# Side-chain swaps in a minibinder against an excisionase-family protein

The target was an excisionase-family DNA binding domain-containing protein from Desulfovibrionaceae, possibly just one domain of it.

Target sequence: MSDTSKQPRLLTVREVADTLRVHRRTAYRLITRGDIKAIKIGTQWRVLEEALLDFIASGWKDAAHRPKPEKGPRQLRLPLDEE

Starting binder: GPPPDDDGYTDEEWAIFEAFFNQNIDLIRRIIAKYAPNGPGAQAYLRILENGIDISREELADLAEAAVDEVIAERRRQRAAS

This is the structural model for those sequences.
């Protein structure tokens, strides 16, 4: 069965990067930081296509009318980094 | 502006990045042992993954980034010294 129009599509990190036209490093960061909703299956991230579209839509609205603070400021903070 | 993240990684460096960001503990351990056995950031990241310490996704991603940067920097130093 190759018909996926009714079923949720699970995207790989590479597919997310290709869709957003960003480098894979950027897609990994968005996913692991929680900016795009994702799950892990084994050692691999998967992103519902709908979650990616929601991310795009929210970014579009933010760009239209106000500056957004940077996400997750650099923390003081590795266990080995003393503040 | 341009995408901020692709610093011209070699295939090896991409494999390191992906192992760490996929949180593949077995592969991360081998990479650290091979390339940066004394890297304190990489060791700390591995310990967090092994022990399942409860930290935010954002903090874990920051630790992953620092660990990867440490390993890649050490690997580049090794190549430049040869």
């Amino acid at each position: 069965m190759s018909d996926t129009s009714k079923q949720p599509r699970l995207l790989t990190v590479r597919e997310v990067a290709d869709t957003l036209r960003v480098h894979r490093r950027t897609a990994y960061r968005l996913i692991t930081r929680g900016d795009i909703k994702a799950i892990k299956i084994g050692t691999q991230w998967r992103v519902l296509e709908e979650a990616l579209l929601d991310f795009i839509a929210s970014g579009w609205k933010d760009a239209a009318h106000r500056p957004k603070p940077e996400k997750g400021p650099r923390q003081l903070r590795l266990p080995l980094d003393e503040e | 502006g341009p995408p901020p993240d692709d610093d011209g990684y070699t295939d090896e460096e991409w494999a390191i990045f992906e192992a760490f960001f996929n949180q593949n503990i077995d592969l991360i351990r081998r990479i650290i042992a091979k390339y940066a056995p004394n890297g304190p950031g990489a060791q700390a990241y591995l310990r967090i993954l092994e022990n399942g310490i409860d930290i935010s996704r954002e903090e874990l991603a920051d630790l992953a980034e620092a660990a990867v940067d440490e390993v890649i920097a050490e690997r580049r130093r090794q190549r430049a010294a040869s």

Every structure and binding outcome here came from computation, not experiment.

## 1. I48→W and E65→R

Binder I48, in helix 3, had no steady target contact, while E65, in helix 4, formed a salt bridge with target R29. Following these swaps, the binder was predicted to bind far less tightly than the starting design.

No reliable pose emerged. An arginine facing R29 would plausibly turn attraction into repulsion, though the bulky tryptophan could also have disturbed the binder's fold.

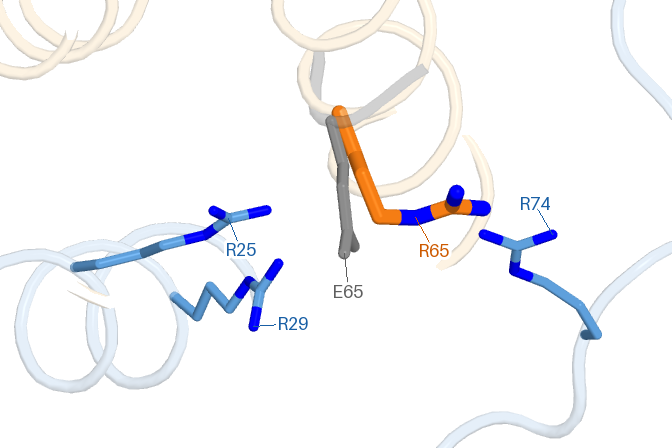
E65→R overlaid on the earlier pose, with the old side chain gray, the new one orange and target R25, R29 and R74 blue. Throughout, dashed lines are the polar contacts of just the one model drawn; the text goes by what most predictions agree on, which may be fewer bonds.

## 2. D5→E, N22→S and E58→N

Binder D5 grazed target R25, N22 lay against target Y28 and made a backbone hydrogen bond with K40, and E58 paired with target R33. Predicted binding was diminished compared with the starting design.

The variant could not be placed with confidence. Serine may have been too small to maintain the packing on Y28, but its effect could not be separated from the other swaps.

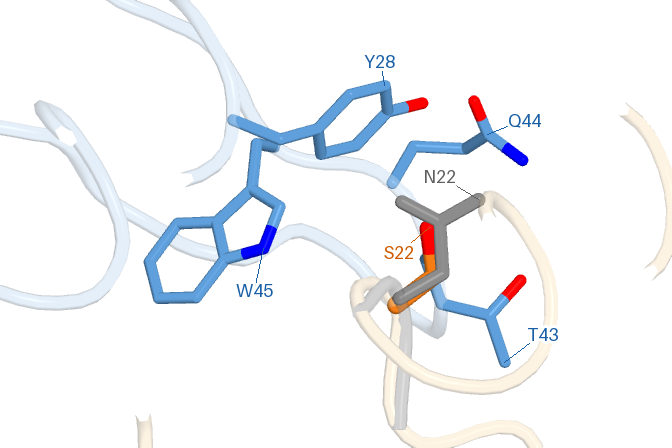
N22→S beside target Y28, T43, Q44 and W45.

## 3. E18→D, N22→D and E59→V

In binder helix 1, E18 formed a salt bridge with target R24, and both E18 and N22 rested on target Y28. Binder E59 had no lasting contact. Taken together, these swaps were modelled to bind less tightly than the starting design.

The pose was uncertain. Aspartate keeps glutamate's charge but is one carbon shorter, so position 18 may have lacked the reach it needed.

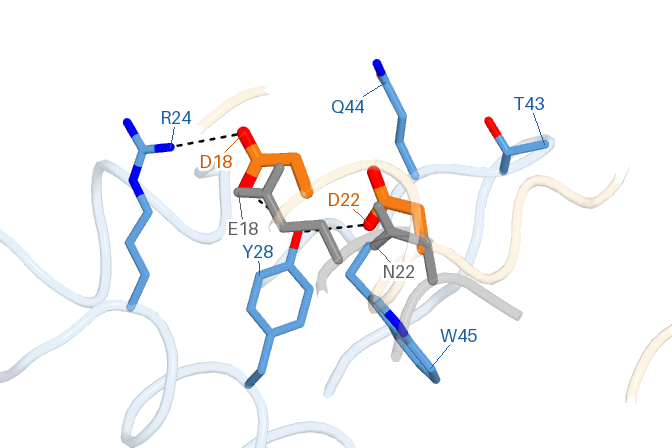
N22→D and E18→D with target R24, Y28, T43 and W45.

## 4. F21→M and E58→R

Binder F21, in helix 1, sat against target Y28, R29 and T32, while E58, in helix 4, was salt-bridged to target R33. Relative to the starting design, this variant was predicted to bind far better, and it became the best design so far.

The pose shifted. M21 kept the Y28 contact and a backbone hydrogen bond with target W45. R58 still lay against R33, despite their like charges, and formed a salt bridge with target D35. Flexible methionine may have let the helix settle more comfortably while arginine reached an acidic spot on a largely basic surface. Neither swap was tested alone.

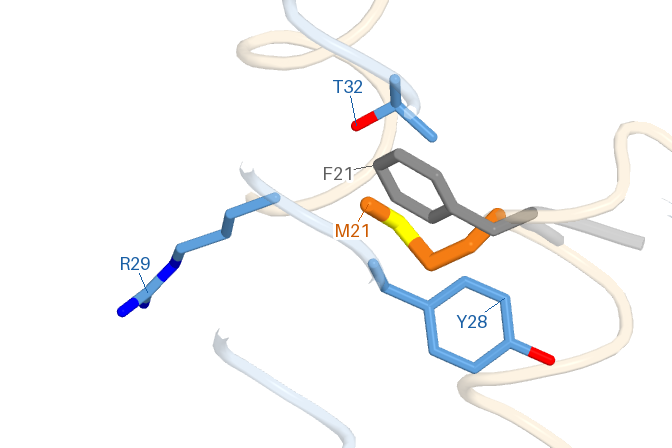
F21→M against target Y28, R29 and T32.

## 5. M21→Q, Q23→I and A61→I

Binder M21 contacted target Y28, Q23 brushed target K40 and W45, and A61 nestled against target T32 and R33. With these swaps, the binder was expected to hold the target far less tightly than the best design so far.

No dependable pose was found. Glutamine would put a polar amide at a hydrophobic contact, and isoleucine might crowd the space that alanine fitted.

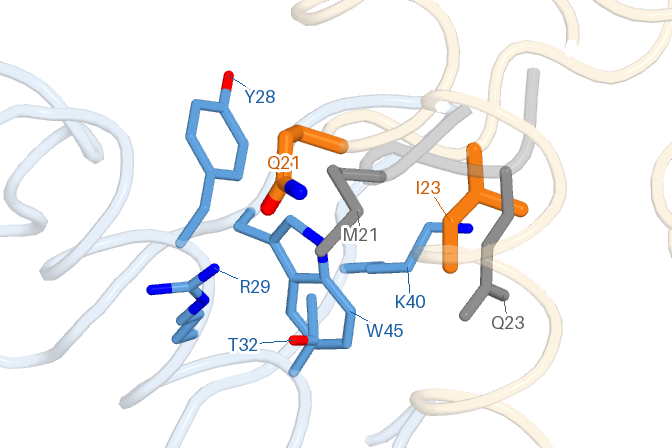
M21→Q and Q23→I overlaid on the earlier pose, with target Y28, T32, K40 and W45.

## 6. Y9→F, N24→R and D26→G

Binder Y9 hydrogen-bonded to target R25, N24 leaned on target T43, and D26, in helix 2, had no steady partner on the target. Computed binding fell sharply against the best design so far.

The new contacts could not be assigned. Phenylalanine lacks tyrosine's hydrogen-bonding hydroxyl, and arginine would bring bulk and positive charge to a basic target, so either could have contributed.

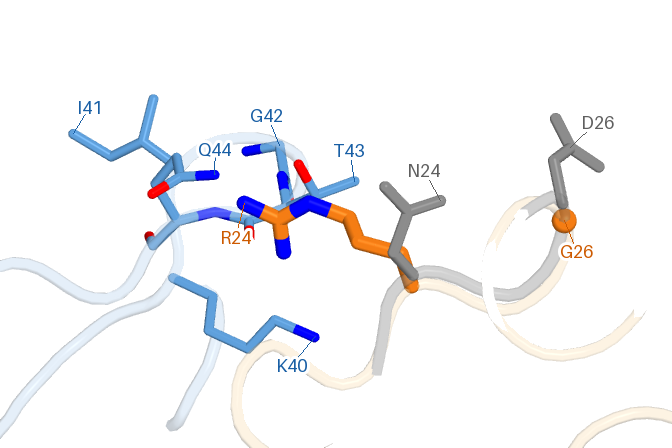
N24→R and D26→G overlaid on the earlier pose, near target K40, T43 and Q44.

## 7. D6→E, A44→R and V68→A

Binder D6, in the N-terminal loop, only skimmed target R24. Neither A44 in helix 3 nor V68 in helix 4 engaged the target consistently. As a set, the swaps were predicted to bind more tightly than the best design so far, and all three were kept.

In the shifted pose, E6 rested on target H23, perhaps thanks to its extra length. Binder R57 gained a hydrogen bond to the backbone of target T32, and E65 gained packing against target R25. R44 and A68 still made no steady contact, so any contribution from them was probably indirect.

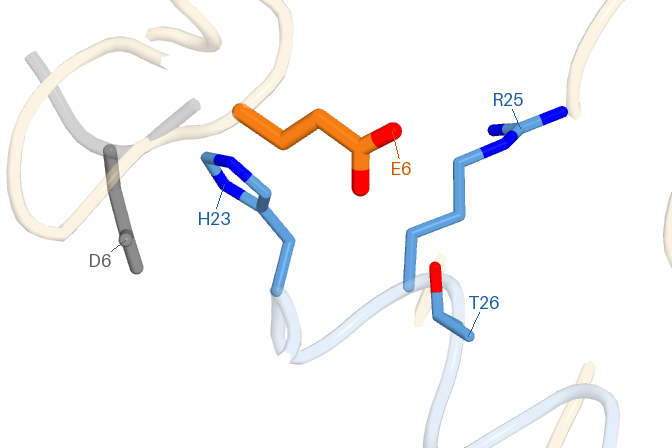
D6→E near target H23, R25 and T26, with the old binder overlaid on the new pose.

## 8. P2→L, R57→V and E65→Q

Binder P2 had no regular contact. R57 hydrogen-bonded to the backbone of target I31 and T32 and lay along R33, G34 and W45, while E65 bridged to target R25 and R29. Relative to the best design so far, predicted binding was worse.

V57 kept only the R33 contact, and Q65 scarcely reached either arginine, although binder D7 gained packing on R25. Valine's side chain cannot hydrogen-bond and glutamine has no charge, which likely weakened two attachments of helix 4.

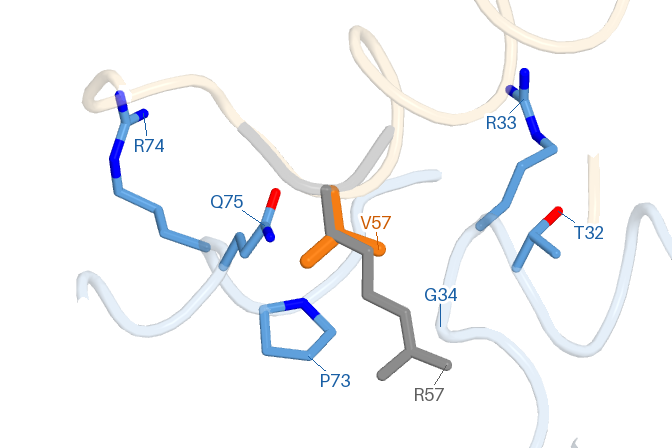
R57→V near target T32, R33, G34 and R74, with the old binder overlaid on the new pose.

## 9. E18→L, Q23→F and A61→V

Binder E18 now hydrogen-bonded to target Y28, Q23 grazed target K40, and A61 sat against target T32 and R33. Following these swaps, modelled binding was far weaker than in the best design so far.

L18 touched Y28 without the hydrogen bond, F23 brushed T32, and V61 kept alanine's neighbours. The binder shifted and picked up other contacts, but M21 and N22 lost their backbone hydrogen bonds with target W45 and K40. The added hydrophobic bulk may have unseated helix 1.

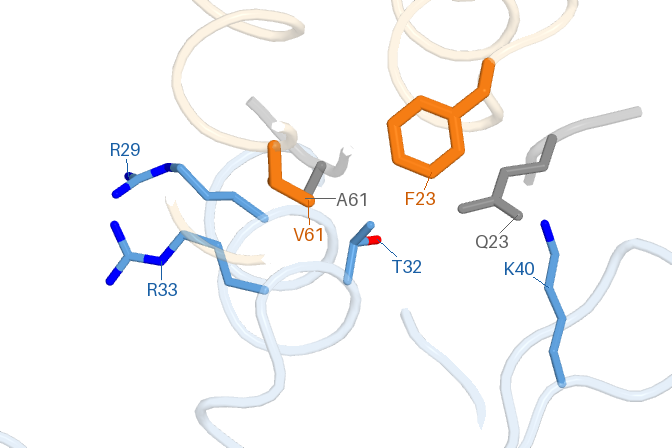
A61→V and Q23→F with target R29, T32, R33 and K40.

## 10. G1→M, P2→S and R57→E

Binder G1 and P2 had no steady contacts, whereas R57 gripped the target backbone at I31 and T32. Predicted binding was reduced compared with the best design so far.

M1 and S2 remained unengaged, and E57 only just reached T32. Backbone carbonyls at the end of a helix suit a positive hydrogen-bond donor, a role that glutamate, like valine before it, presumably could not fill.

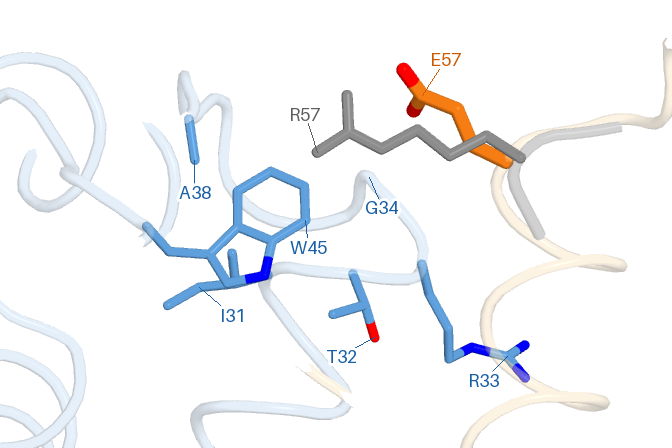
R57→E with target I31, T32, R33, G34 and W45.

## 11. Y9→F and L60→K

Binder Y9 made a hydrogen bond with target R25, and L60, in helix 4, had no stable target contact. Taken as a pair, the swaps were expected to bind far less tightly than the best design so far.

No convincing pose resulted. Both variants carrying Y9→F fared badly, suggesting that the hydroxyl mattered, but neither isolated it. Here lysine might also have disrupted the binder's own hydrophobic packing.

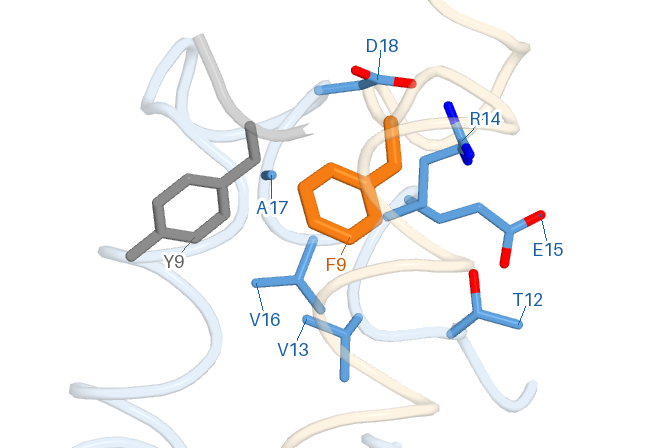
Y9→F overlaid on the earlier pose, with target residues T12 through D18.

## 12. M21→Y and E65→H

Binder M21 fitted against target Y28 and T32, and E65 paired with target R25 and R29. Relative to the best design so far, this variant was computed to bind far worse.

Its placement was unresolved. Tyrosine restored a rigid ring at position 21, and mostly neutral histidine would be a poor partner for two arginines. Every replacement of E65 had accompanied a decline, consistent with a need for negative charge there.

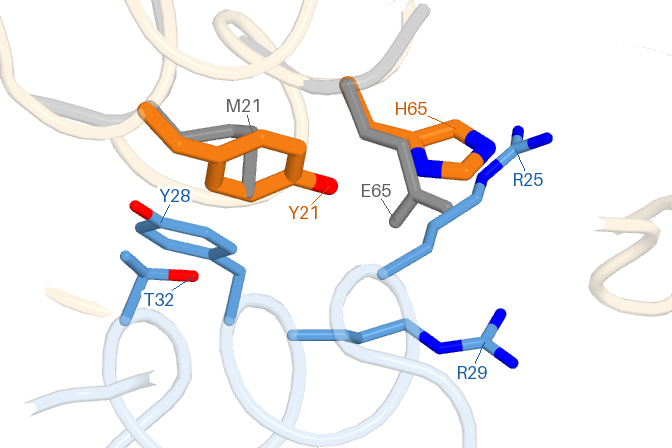
M21→Y and E65→H with target R25, Y28, R29 and T32.

## 13. W14→Y, N22→M and Q23→W

Binder W14, in helix 1, covered target R24, R25 and Y28. N22 contacted target K40 and T43, and Q23 lightly touched K40. After these swaps, the binder was predicted to bind far less tightly than the best design so far.

There was no trustworthy pose to inspect. Tyrosine offers less surface than tryptophan, and the larger residues at 22 and 23 may have crowded the target near K40.

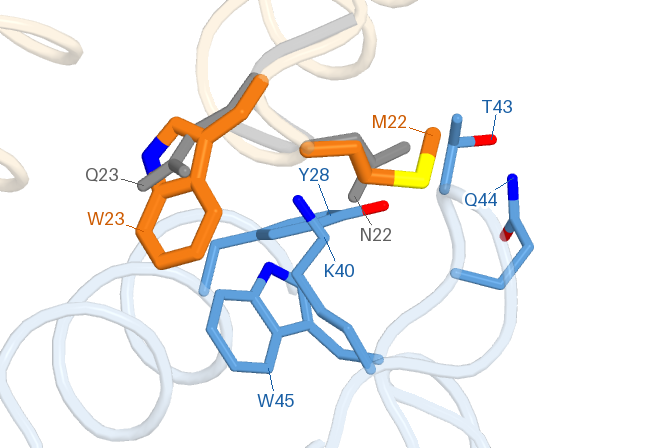
N22→M and Q23→W overlaid on the earlier pose, with target Y28, K40, T43 and W45.

## 14. R58→Y and D62→P

In binder helix 4, R58 formed a salt bridge with target D35, and D62 formed one with target R33. Modelled binding was diminished relative to the best design so far.

Y58 rested on R33 and P62 had no steady contact, so both bridges were gone. Binder R57 and E65 also lost packing on target G34 and R25, respectively. The missing charges probably hurt, and proline may have distorted the helix.

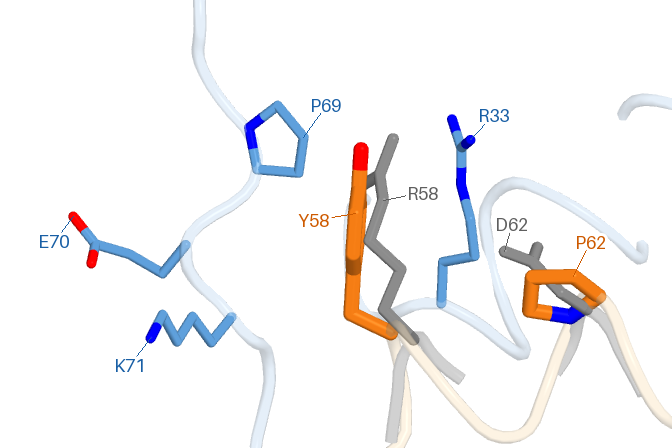
R58→Y and D62→P near target R33, P69, E70 and K71, with the old binder overlaid on the new pose.

## 15. D7→W and M21→V

Binder D7 had no persistent contact at this stage, while M21 lay against target Y28 and T32. Together, these swaps were predicted to bind far less tightly than the best design so far.

The binding geometry was uncertain. Short, branched valine lacks methionine's reach and is less suited to a helix. Tryptophan also removed a negative charge that may have helped attract the target.

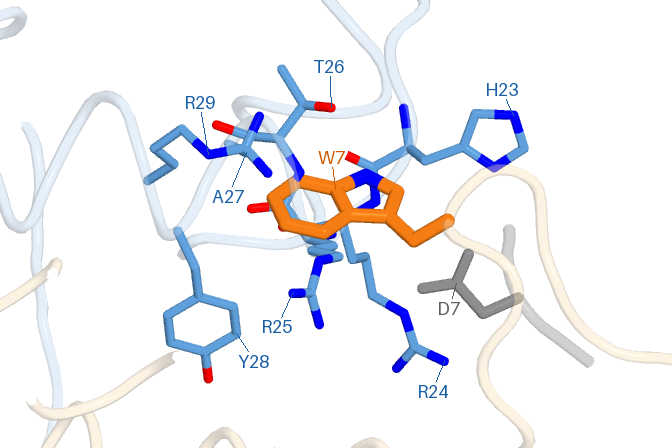
D7→W overlaid on the earlier pose, with target residues H23 through R29.

## 16. P4→L, D5→N and D26→G

Binder P4 and D26 had no steady target contacts, and D5 merely brushed target H23. Relative to the best design so far, the variant was predicted to bind better, and all three swaps were carried forward.

L4 and G26 stayed unengaged and N5 only grazed target R24, so their own contacts did not explain the gain. The pose shifted, however: binder D7 now lay against target R25 and hydrogen-bonded to its backbone, and N22 gained a hydrogen bond to target Y28. A rearranged N-terminal loop may have helped. D26→G had also appeared in variant 6, a reminder that a group's outcome cannot be pinned on each member.

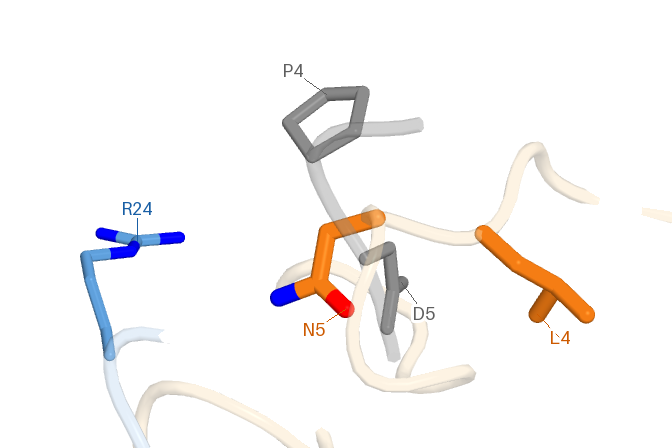
D5→N and P4→L near target R24, with the old binder overlaid on the new pose.

## 17. E6→D, E18→A and G52→S

Binder E6 rested on target H23, E18 packed against and hydrogen-bonded to target Y28, and loop residue G52 had no regular contact. Following these swaps, predicted binding was far weaker than in the best design so far.

None of the new residues held a steady contact. The pose moved, binder D7 lost its hydrogen bond to H23, and both D7 and W14 lost packing on target R25. Shortening the two glutamates probably loosened the loop and helix 1 together.

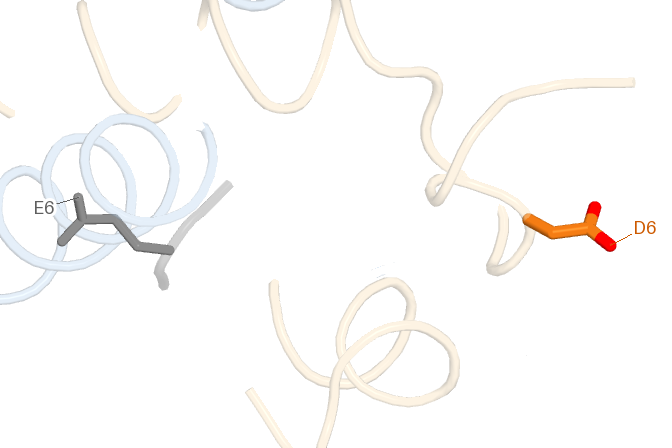
E6→D with the old binder overlaid on the new pose and no target residue close enough to draw.

## The best design and what the target wants

The best design overall was variant 16, predicted to bind far better than the start. It carried P4→L, D5→N, D6→E, F21→M, D26→G, A44→R, E58→R and V68→A.

Final binder: GPPLNEDGYTDEEWAIFEAFMNQNIGLIRRIIAKYAPNGPGAQRYLRILENGIDISRRELADLAEAAADEVIAERRRQRAAS

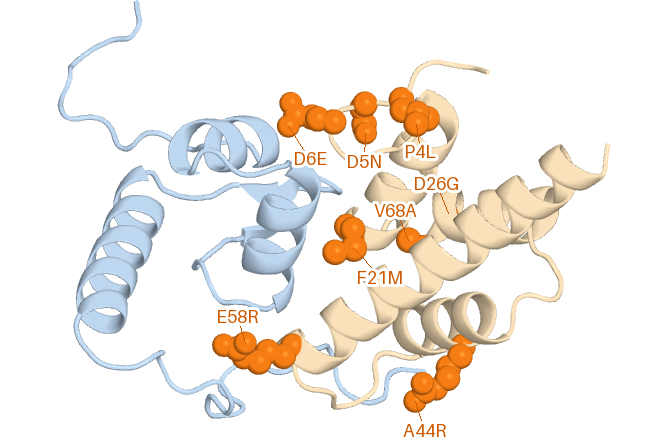
The whole final complex, with the target pale blue, the binder pale orange and side chains that differ from the start as orange spheres.

Because swaps always came in groups, preferences at single positions remained inferences. On binder helix 1, the predictions favored aromatic W14 and F17 over target R25 and Y28, flexible, hydrophobic M21 against Y28 and T32, and polar E18 and N22 hydrogen-bonding to Y28. Backbone hydrogen bonds tied positions 21 and 22 to target W45 and K40. In the binder's N-terminal loop, acidic E6 and D7 and hydroxyl-bearing Y9 suited the patch around target H23 and R25.

On binder helix 4, they favored acids at 62, 65 and 69 facing the target's arginines R25, R29 and R33, with a small alanine at 61. Positive charge was useful where it had a specific partner: the target's I31 backbone for R57, and target D35 for R58.

The predictions disfavored variants that removed the charge at binder position 65, replaced arginine at 57, shortened E18 or made it nonpolar, or dropped the hydroxyl of Y9. The same held for a ring, a branched side chain or an amide in place of M21, extra bulk at 23 and 61, and proline within helix 4.